# A minibinder on the pyrin domain of mouse interferon-activable protein 204

The surface our binder covered was mostly helical: a patch of leucines and aromatic rings, bordered by polar and charged side chains. It belonged to the pyrin domain of mouse interferon-activable protein 204.

Target sequence: MVNEYKRIVLLRGLECINKHYFSLFKSLLARDLNLERDNQEQYTTIQIANMMEEKFPADSGLGKLIAFCEEVPALRKRAEILKKERSE

Starting binder, 83 residues: SAAALIAVIHRGFRAQPGLSDRDRGIADTFLRVARDFEREGQQEAARDVADLLVRVTRRRLASMPFDLRGRLIDALRAEGAAQ

Backbone model:
């Protein structure tokens, strides 16, 4: 139940950022997720969320999304929302 | 401009034979996104992308030659002075 909730939070968080910021996020995680170099832009939010849940322990994938949002001024409100949802 | 700063960083990454394709890919993506934001009239967002790339680059500086690090620092100072 808790893991399922945090999985939904992660996916919704990825879906709420625009495609430009999603592209930046994917490029920063490409090594950790072993993304195909020539196909990086084609990975969807669902695919990235699934890969993050597989590769990162516990809810640390959501932590990476929060850290990214904290570094982008336009996404700081998103980071606050995600932090609240993570602690629930 | 933000795209100009990113282009300096991008050229530095391309000139360094020890940097991985993934590091160059990060700079490629950031450059494209900053250009897209500028074309859309979102200059503040483009600057935020450049600022983020600078912070990402600094976190990776342990693997960079000293000359590239100096050029990135100089570019950051020039951009800050222009603001």
């Amino acid at each position: 139940m808790v893991n399922e909730y945090k999985r939904i939070v992660l996916l919704r968080g990825l879906e709420c950022i625009n495609k430009h910021y999603f592209s930046l996020f994917k490029s920063l995680l490409a090594r950790d997720l072993n993304l195909e170099r020539d196909n990086q832009e084609q990975y969807t939010t669902i695919q990235i969320a699934n890969m993050m849940e597989e590769k990162f322990p516990a809810d640390s994938g959501l932590g990476k999304l929060i850290a990214f949002c904290e570094e982008v001024p336009a996404l700081r409100k998103r980071a606050e929302i995600l932090k609240k949802e993570r602690s629930e | 401009s933000a795209a100009a700063l990113i282009a300096v960083i991008h050229r530095g990454f391309r000139a360094q034979p020890g940097l991985s394709d993934r590091d160059r890919g990060i700079a490629d993506t950031f450059l494209r996104v900053a250009r897209d934001f500028e074309r859309e009239g979102q200059q503040e967002a483009a600057r935020d992308v450049a600022d983020l790339l600078v912070r990402v680059t600094r976190r990776r500086l342990a693997s960079m030659p000293f000359d590239l690090r100096g050029r990135l620092i100089d570019a950051l100072r020039a951009e800050g002075a222009a603001q």

The binder laid its second and third helices across target Leu24 and Leu28, with target His20, Tyr21, Arg31, Arg37, Glu41 and Glu71 around them. All structures and outcomes here were predicted rather than measured, and real binding may differ.

## R14H + A15R

We began on binder helix 1, where neither Arg14 nor Ala15 kept contact with the target. The variant scored slightly above the start and became the baseline. The new residues also stayed off the interface, so contacts did not explain the gain.

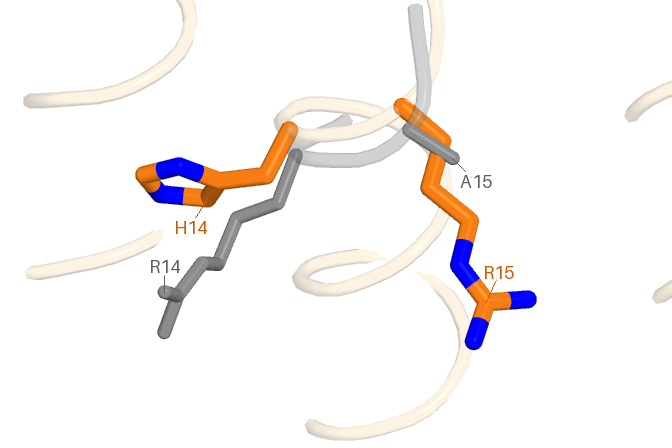
R14H + A15R, with no target residue near enough to draw; close-ups show old side chains in gray, new ones in orange and target residues in blue. Throughout, dashed lines are the polar contacts of just the one model drawn; the text counts only contacts that most of the models share.

## T29V + F37L

On helix 2, binder Thr29 rested against target Ser23, Leu24 and Ser27, and binder Phe37 against target His20 and Tyr21. Replacing both left the design about level with the baseline. Valine, shaped like threonine, kept the same partners, while leucine held only His20. The Tyr21 contact seemed dispensable in this pairing.

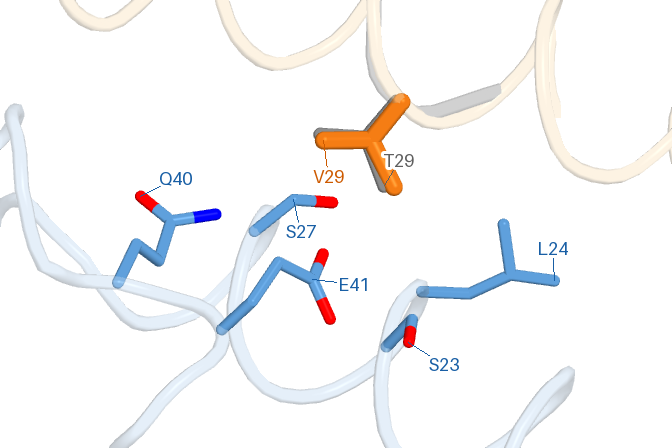
T29V beside target Ser23, Leu24, Ser27, Gln40 and Glu41.

## T29E

This trial put a charge in place of the same threonine. The modelled interface held steady. Glutamate gave up target Leu24 but hydrogen-bonded to target Ser23, suggesting a position that could use either polar or nonpolar neighbours.

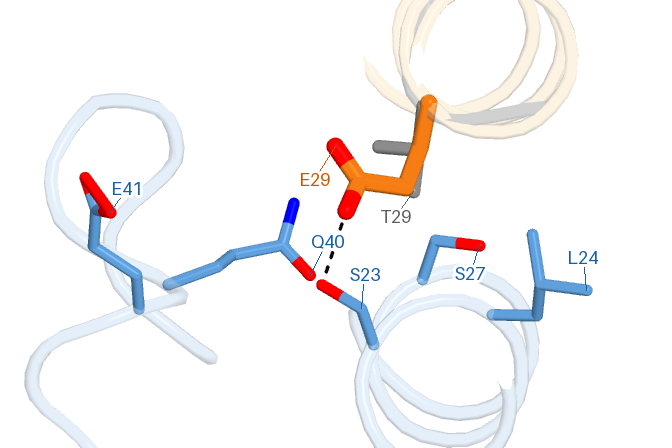
T29E with target Ser23, Leu24, Ser27, Gln40 and Glu41.

## R32S + V33L

Binder Arg32 formed a salt bridge with target Glu41, and its neighbour Val33 sat on target His20 and Leu24. The double mutant scored far below the baseline, and could not be placed reliably on the target. Crowding by leucine or loss of the bridge might have contributed, but this trial could not separate them.

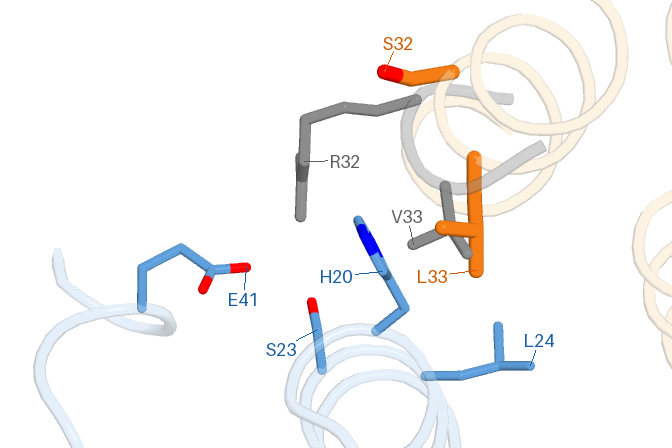
R32S + V33L near target His20, Ser23, Leu24 and Glu41.

## V49W

On helix 3, binder Val49 also touched target Leu24. With tryptophan there, the modelled interface deteriorated sharply. No dependable binding arrangement emerged, plausibly because the large indole ring could not fit a space suited to valine.

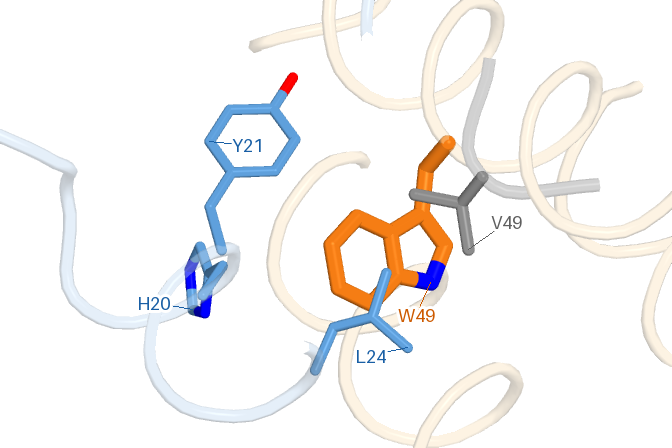
V49W next to target His20, Tyr21 and Leu24.

## I6V

Back on helix 1, this mutation trimmed one carbon from binder Ile6, which had no lasting target contact. It scored above the baseline and was carried forward. Valine made no steady contact either, and binder Leu52 lost touch with target Phe68. The binder's internal packing may have shifted, but the contacts offered no explanation.

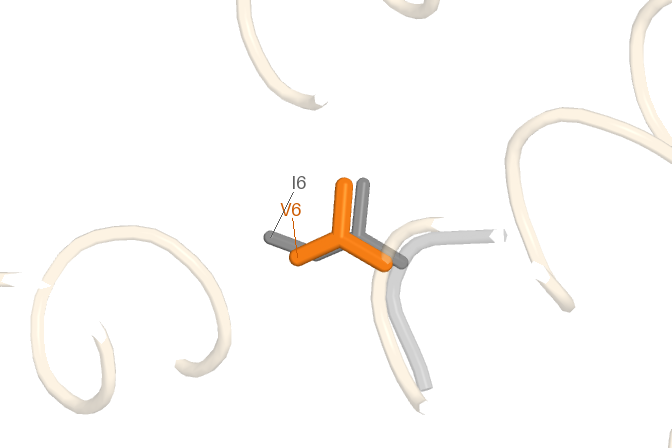
I6V, with no target residue close enough to show.

## R22A + R24L

Early in helix 2, binder Arg22 lay against target Ala30, Arg31 and Asn34, hydrogen-bonding to that asparagine and to the backbone of target Leu35. Binder Arg24 had no regular partner. Exchanging both made little difference. Alanine retained only target Arg31, and leucine grazed target Arg37. Perhaps removing positive charge near the target's arginines offset the lost hydrogen bonds.

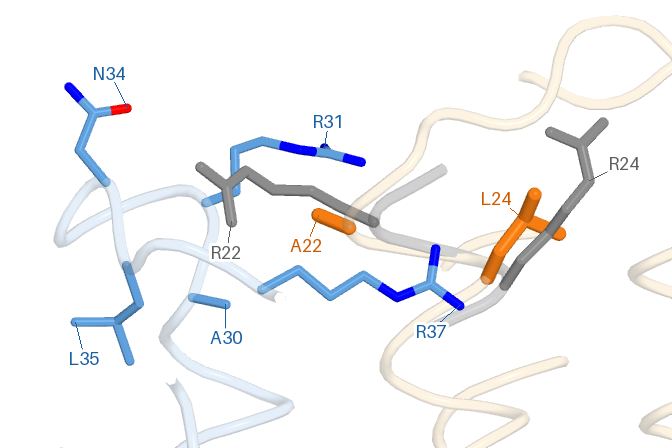
R22A + R24L facing target Ala30, Arg31, Asn34, Leu35 and Arg37.

## V33F + F37T + L52N + R59K

Here both contacting helices changed. Binder Val33 and Phe37 together covered target His20, Tyr21 and Leu24, while binder Leu52 touched target Glu71 and binder Arg59 paired with its charge. The result fell far below the baseline, with no trustworthy placement. Added bulk at 33 and lost hydrophobic surface at 37 and 52 were plausible causes, though none was isolated.

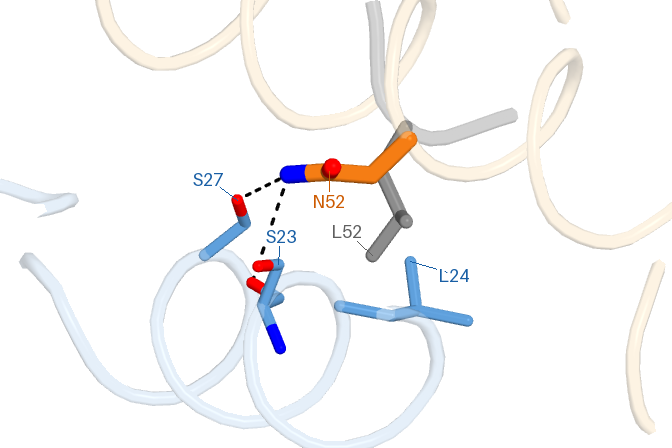
L52N, with the old binder laid onto the new pose, near target Ser23, Leu24 and Ser27.

## V8S + I9L + H10E + Q16N

Binder Val8, Ile9 and His10 in helix 1, and Gln16 in the following loop, all lay off the interface. The variant scored roughly even with the baseline. None of the replacements engaged the target, and new contacts from binder Asp21 and Arg22 to target Arg37 brought no evident benefit.

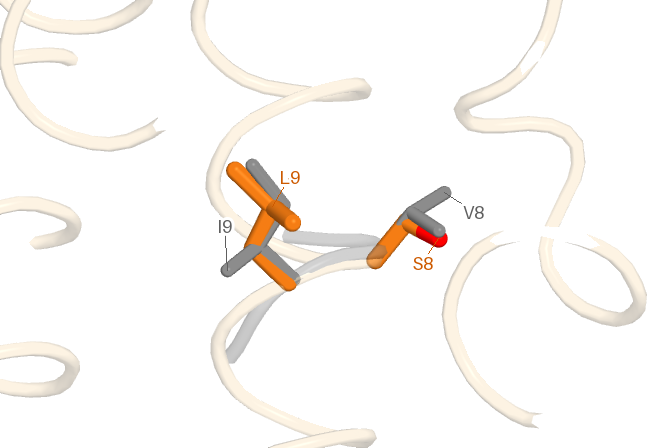
V8S + I9L, with no target residue within drawing range.

## R59N

This trial replaced binder Arg59, the salt-bridge partner of target Glu71, on its own. The modelled interface neither improved nor deteriorated appreciably. Asparagine lost the contact, so the bridge was probably expendable, perhaps because binder Arg55 also held that glutamate.

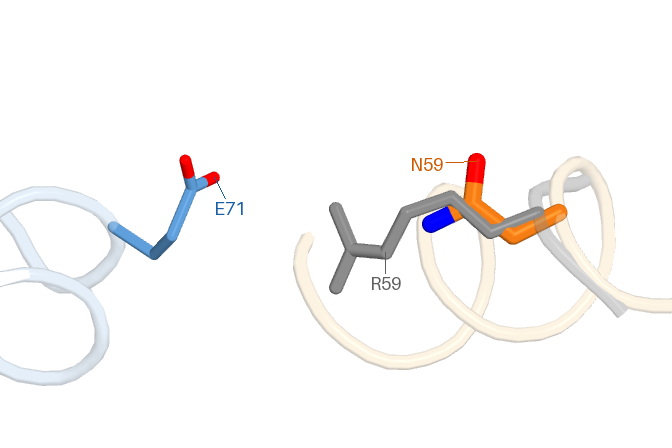
R59N and target Glu71.

## R22A + D36E

Binder Arg22, with its hydrogen bonds to target Asn34 and Leu35, again became alanine, now alongside a lengthening of binder Asp36, which leaned on target His20. The pair scored about the same as the baseline. Glutamate added a hydrogen bond to that histidine, alanine kept only target Arg31, and binder Asp21 traded its salt bridge with target Arg37 for a backbone hydrogen bond. Gains and losses may have cancelled.

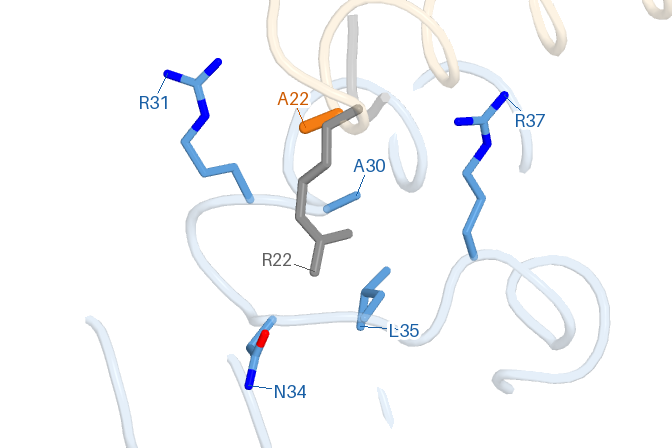
R22A among target Ala30, Arg31, Asn34, Leu35 and Arg37.

## F30M

In the middle of helix 2, binder Phe30 covered target Leu24 and Leu28. The modelled interface deteriorated with methionine. The new side chain still reached both leucines, but binder Ile26 came away from target Ser27 and Leu28. The rigid ring probably supported the surrounding packing better than a flexible chain could.

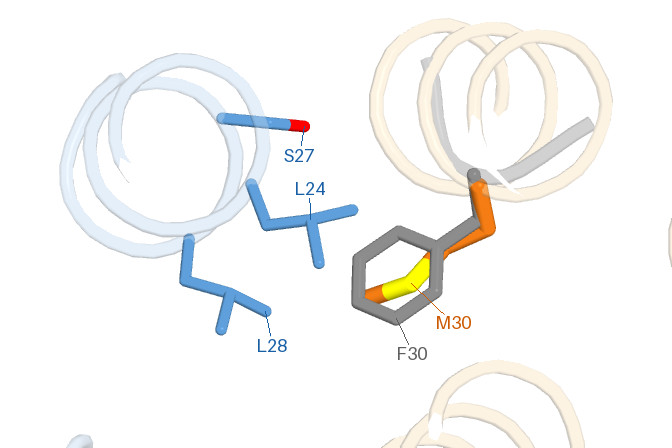
F30M against target Leu24, Ser27 and Leu28.

## E40Q + R55K

Binder Glu40 hydrogen-bonded to target His20, while binder Arg55 held target Glu71 by both its charge and its backbone. This trial ended close to the baseline. Glutamine preserved the hydrogen bond, suggesting that it needed no charge. Lysine only brushed Glu71, a loss that binder Arg59 may have covered.

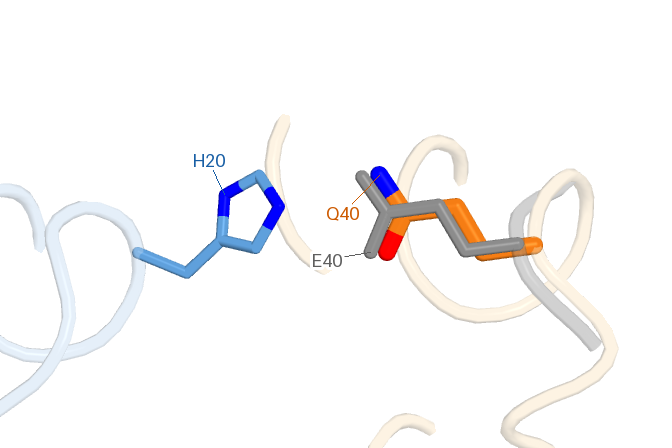
E40Q beside target His20.

## V8A + R22A + R24L + D36E

Of these binder residues, Val8 and Arg24 had no steady target partner, Arg22 reached the stretch around target Arg31, and Asp36 touched target His20. Together the mutations scored above the baseline, and all four were kept. Binder Glu36 hydrogen-bonded to target His20, Ala22 rested on target Arg31, and binder Leu24 skimmed target Arg37, while Ala8 stayed clear. Since the earlier pairs had been neutral, the gain could have come from V8A or from the combination.

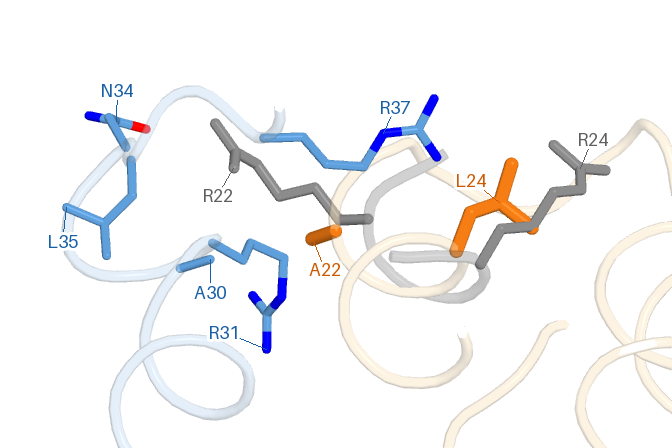
R22A + R24L with target Ala30, Arg31, Asn34, Leu35 and Arg37.

## R32N

On this new baseline, binder Arg32 still bridged to target Glu41. Asparagine scored essentially level, despite making no lasting contact. That hinted that V33L had been the trouble in R32S + V33L, although both the replacement and the background differed.

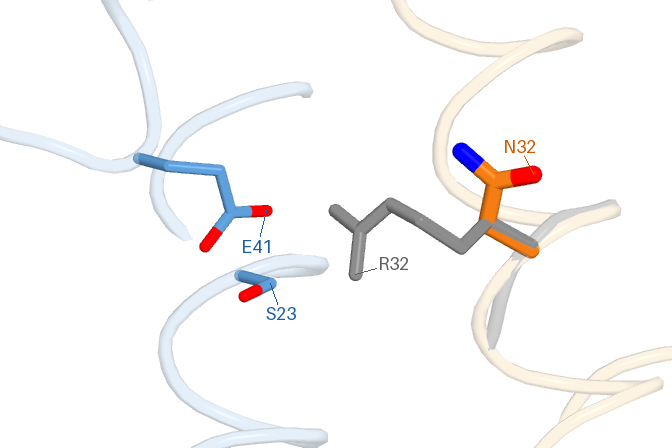
R32N near target Ser23 and Glu41.

## A45I

Binder Ala45, on helix 3, only just reached target Tyr21. Enlarging it left the modelled interface about as good as before. Isoleucine did settle against the ring, but extra packing there apparently added little.

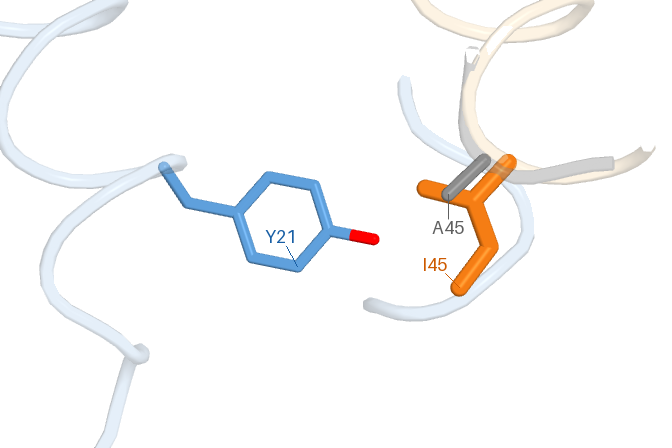
A45I next to target Tyr21.

## I6V + V8A + R14H + A15R + R22A + R24L + D36E

The best design carried these seven mutations and scored far above the start, with a confidently predicted interface.

Final sequence: SAAALVAAIHRGFHRQPGLSDADLGIADTFLRVAREFEREGQQEAARDVADLLVRVTRRRLASMPFDLRGRLIDALRAEGAAQ

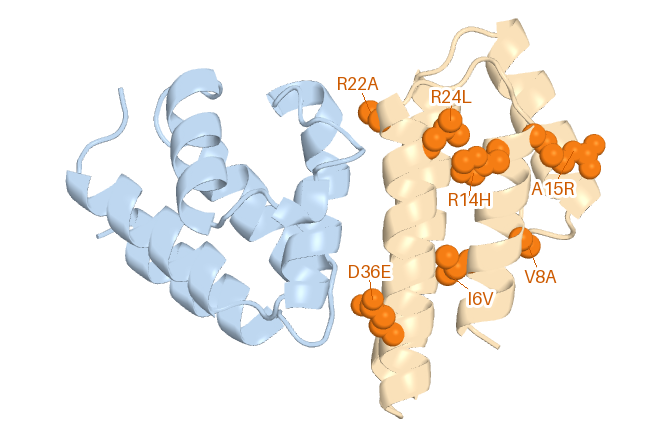
The final complex, target in pale blue and binder in pale orange, with side chains that differ from the start as orange spheres.

So what did this target want? The predictions favored a closely fitted hydrophobic cover for target Leu24 and Leu28, built from binder Ile26, Phe30, Val33, Val49 and Val56. They preferred phenylalanine to methionine at 30, and compact valines at 33 and 49, although 33 never changed alone and 26 and 56 went untested.

Around that centre, the predictions were tolerant. The best design offered target His20 hydrogen-bond partners at binder positions 36 and 40, and had uncharged residues at 22 and 24 near the target's arginines. The salt bridges from binder 32, 55 and 59 each appeared individually dispensable, while changes in helix 1 helped without touching the target. What the predictions warned against was giving up the ring at 30, or forcing extra bulk against target Leu24.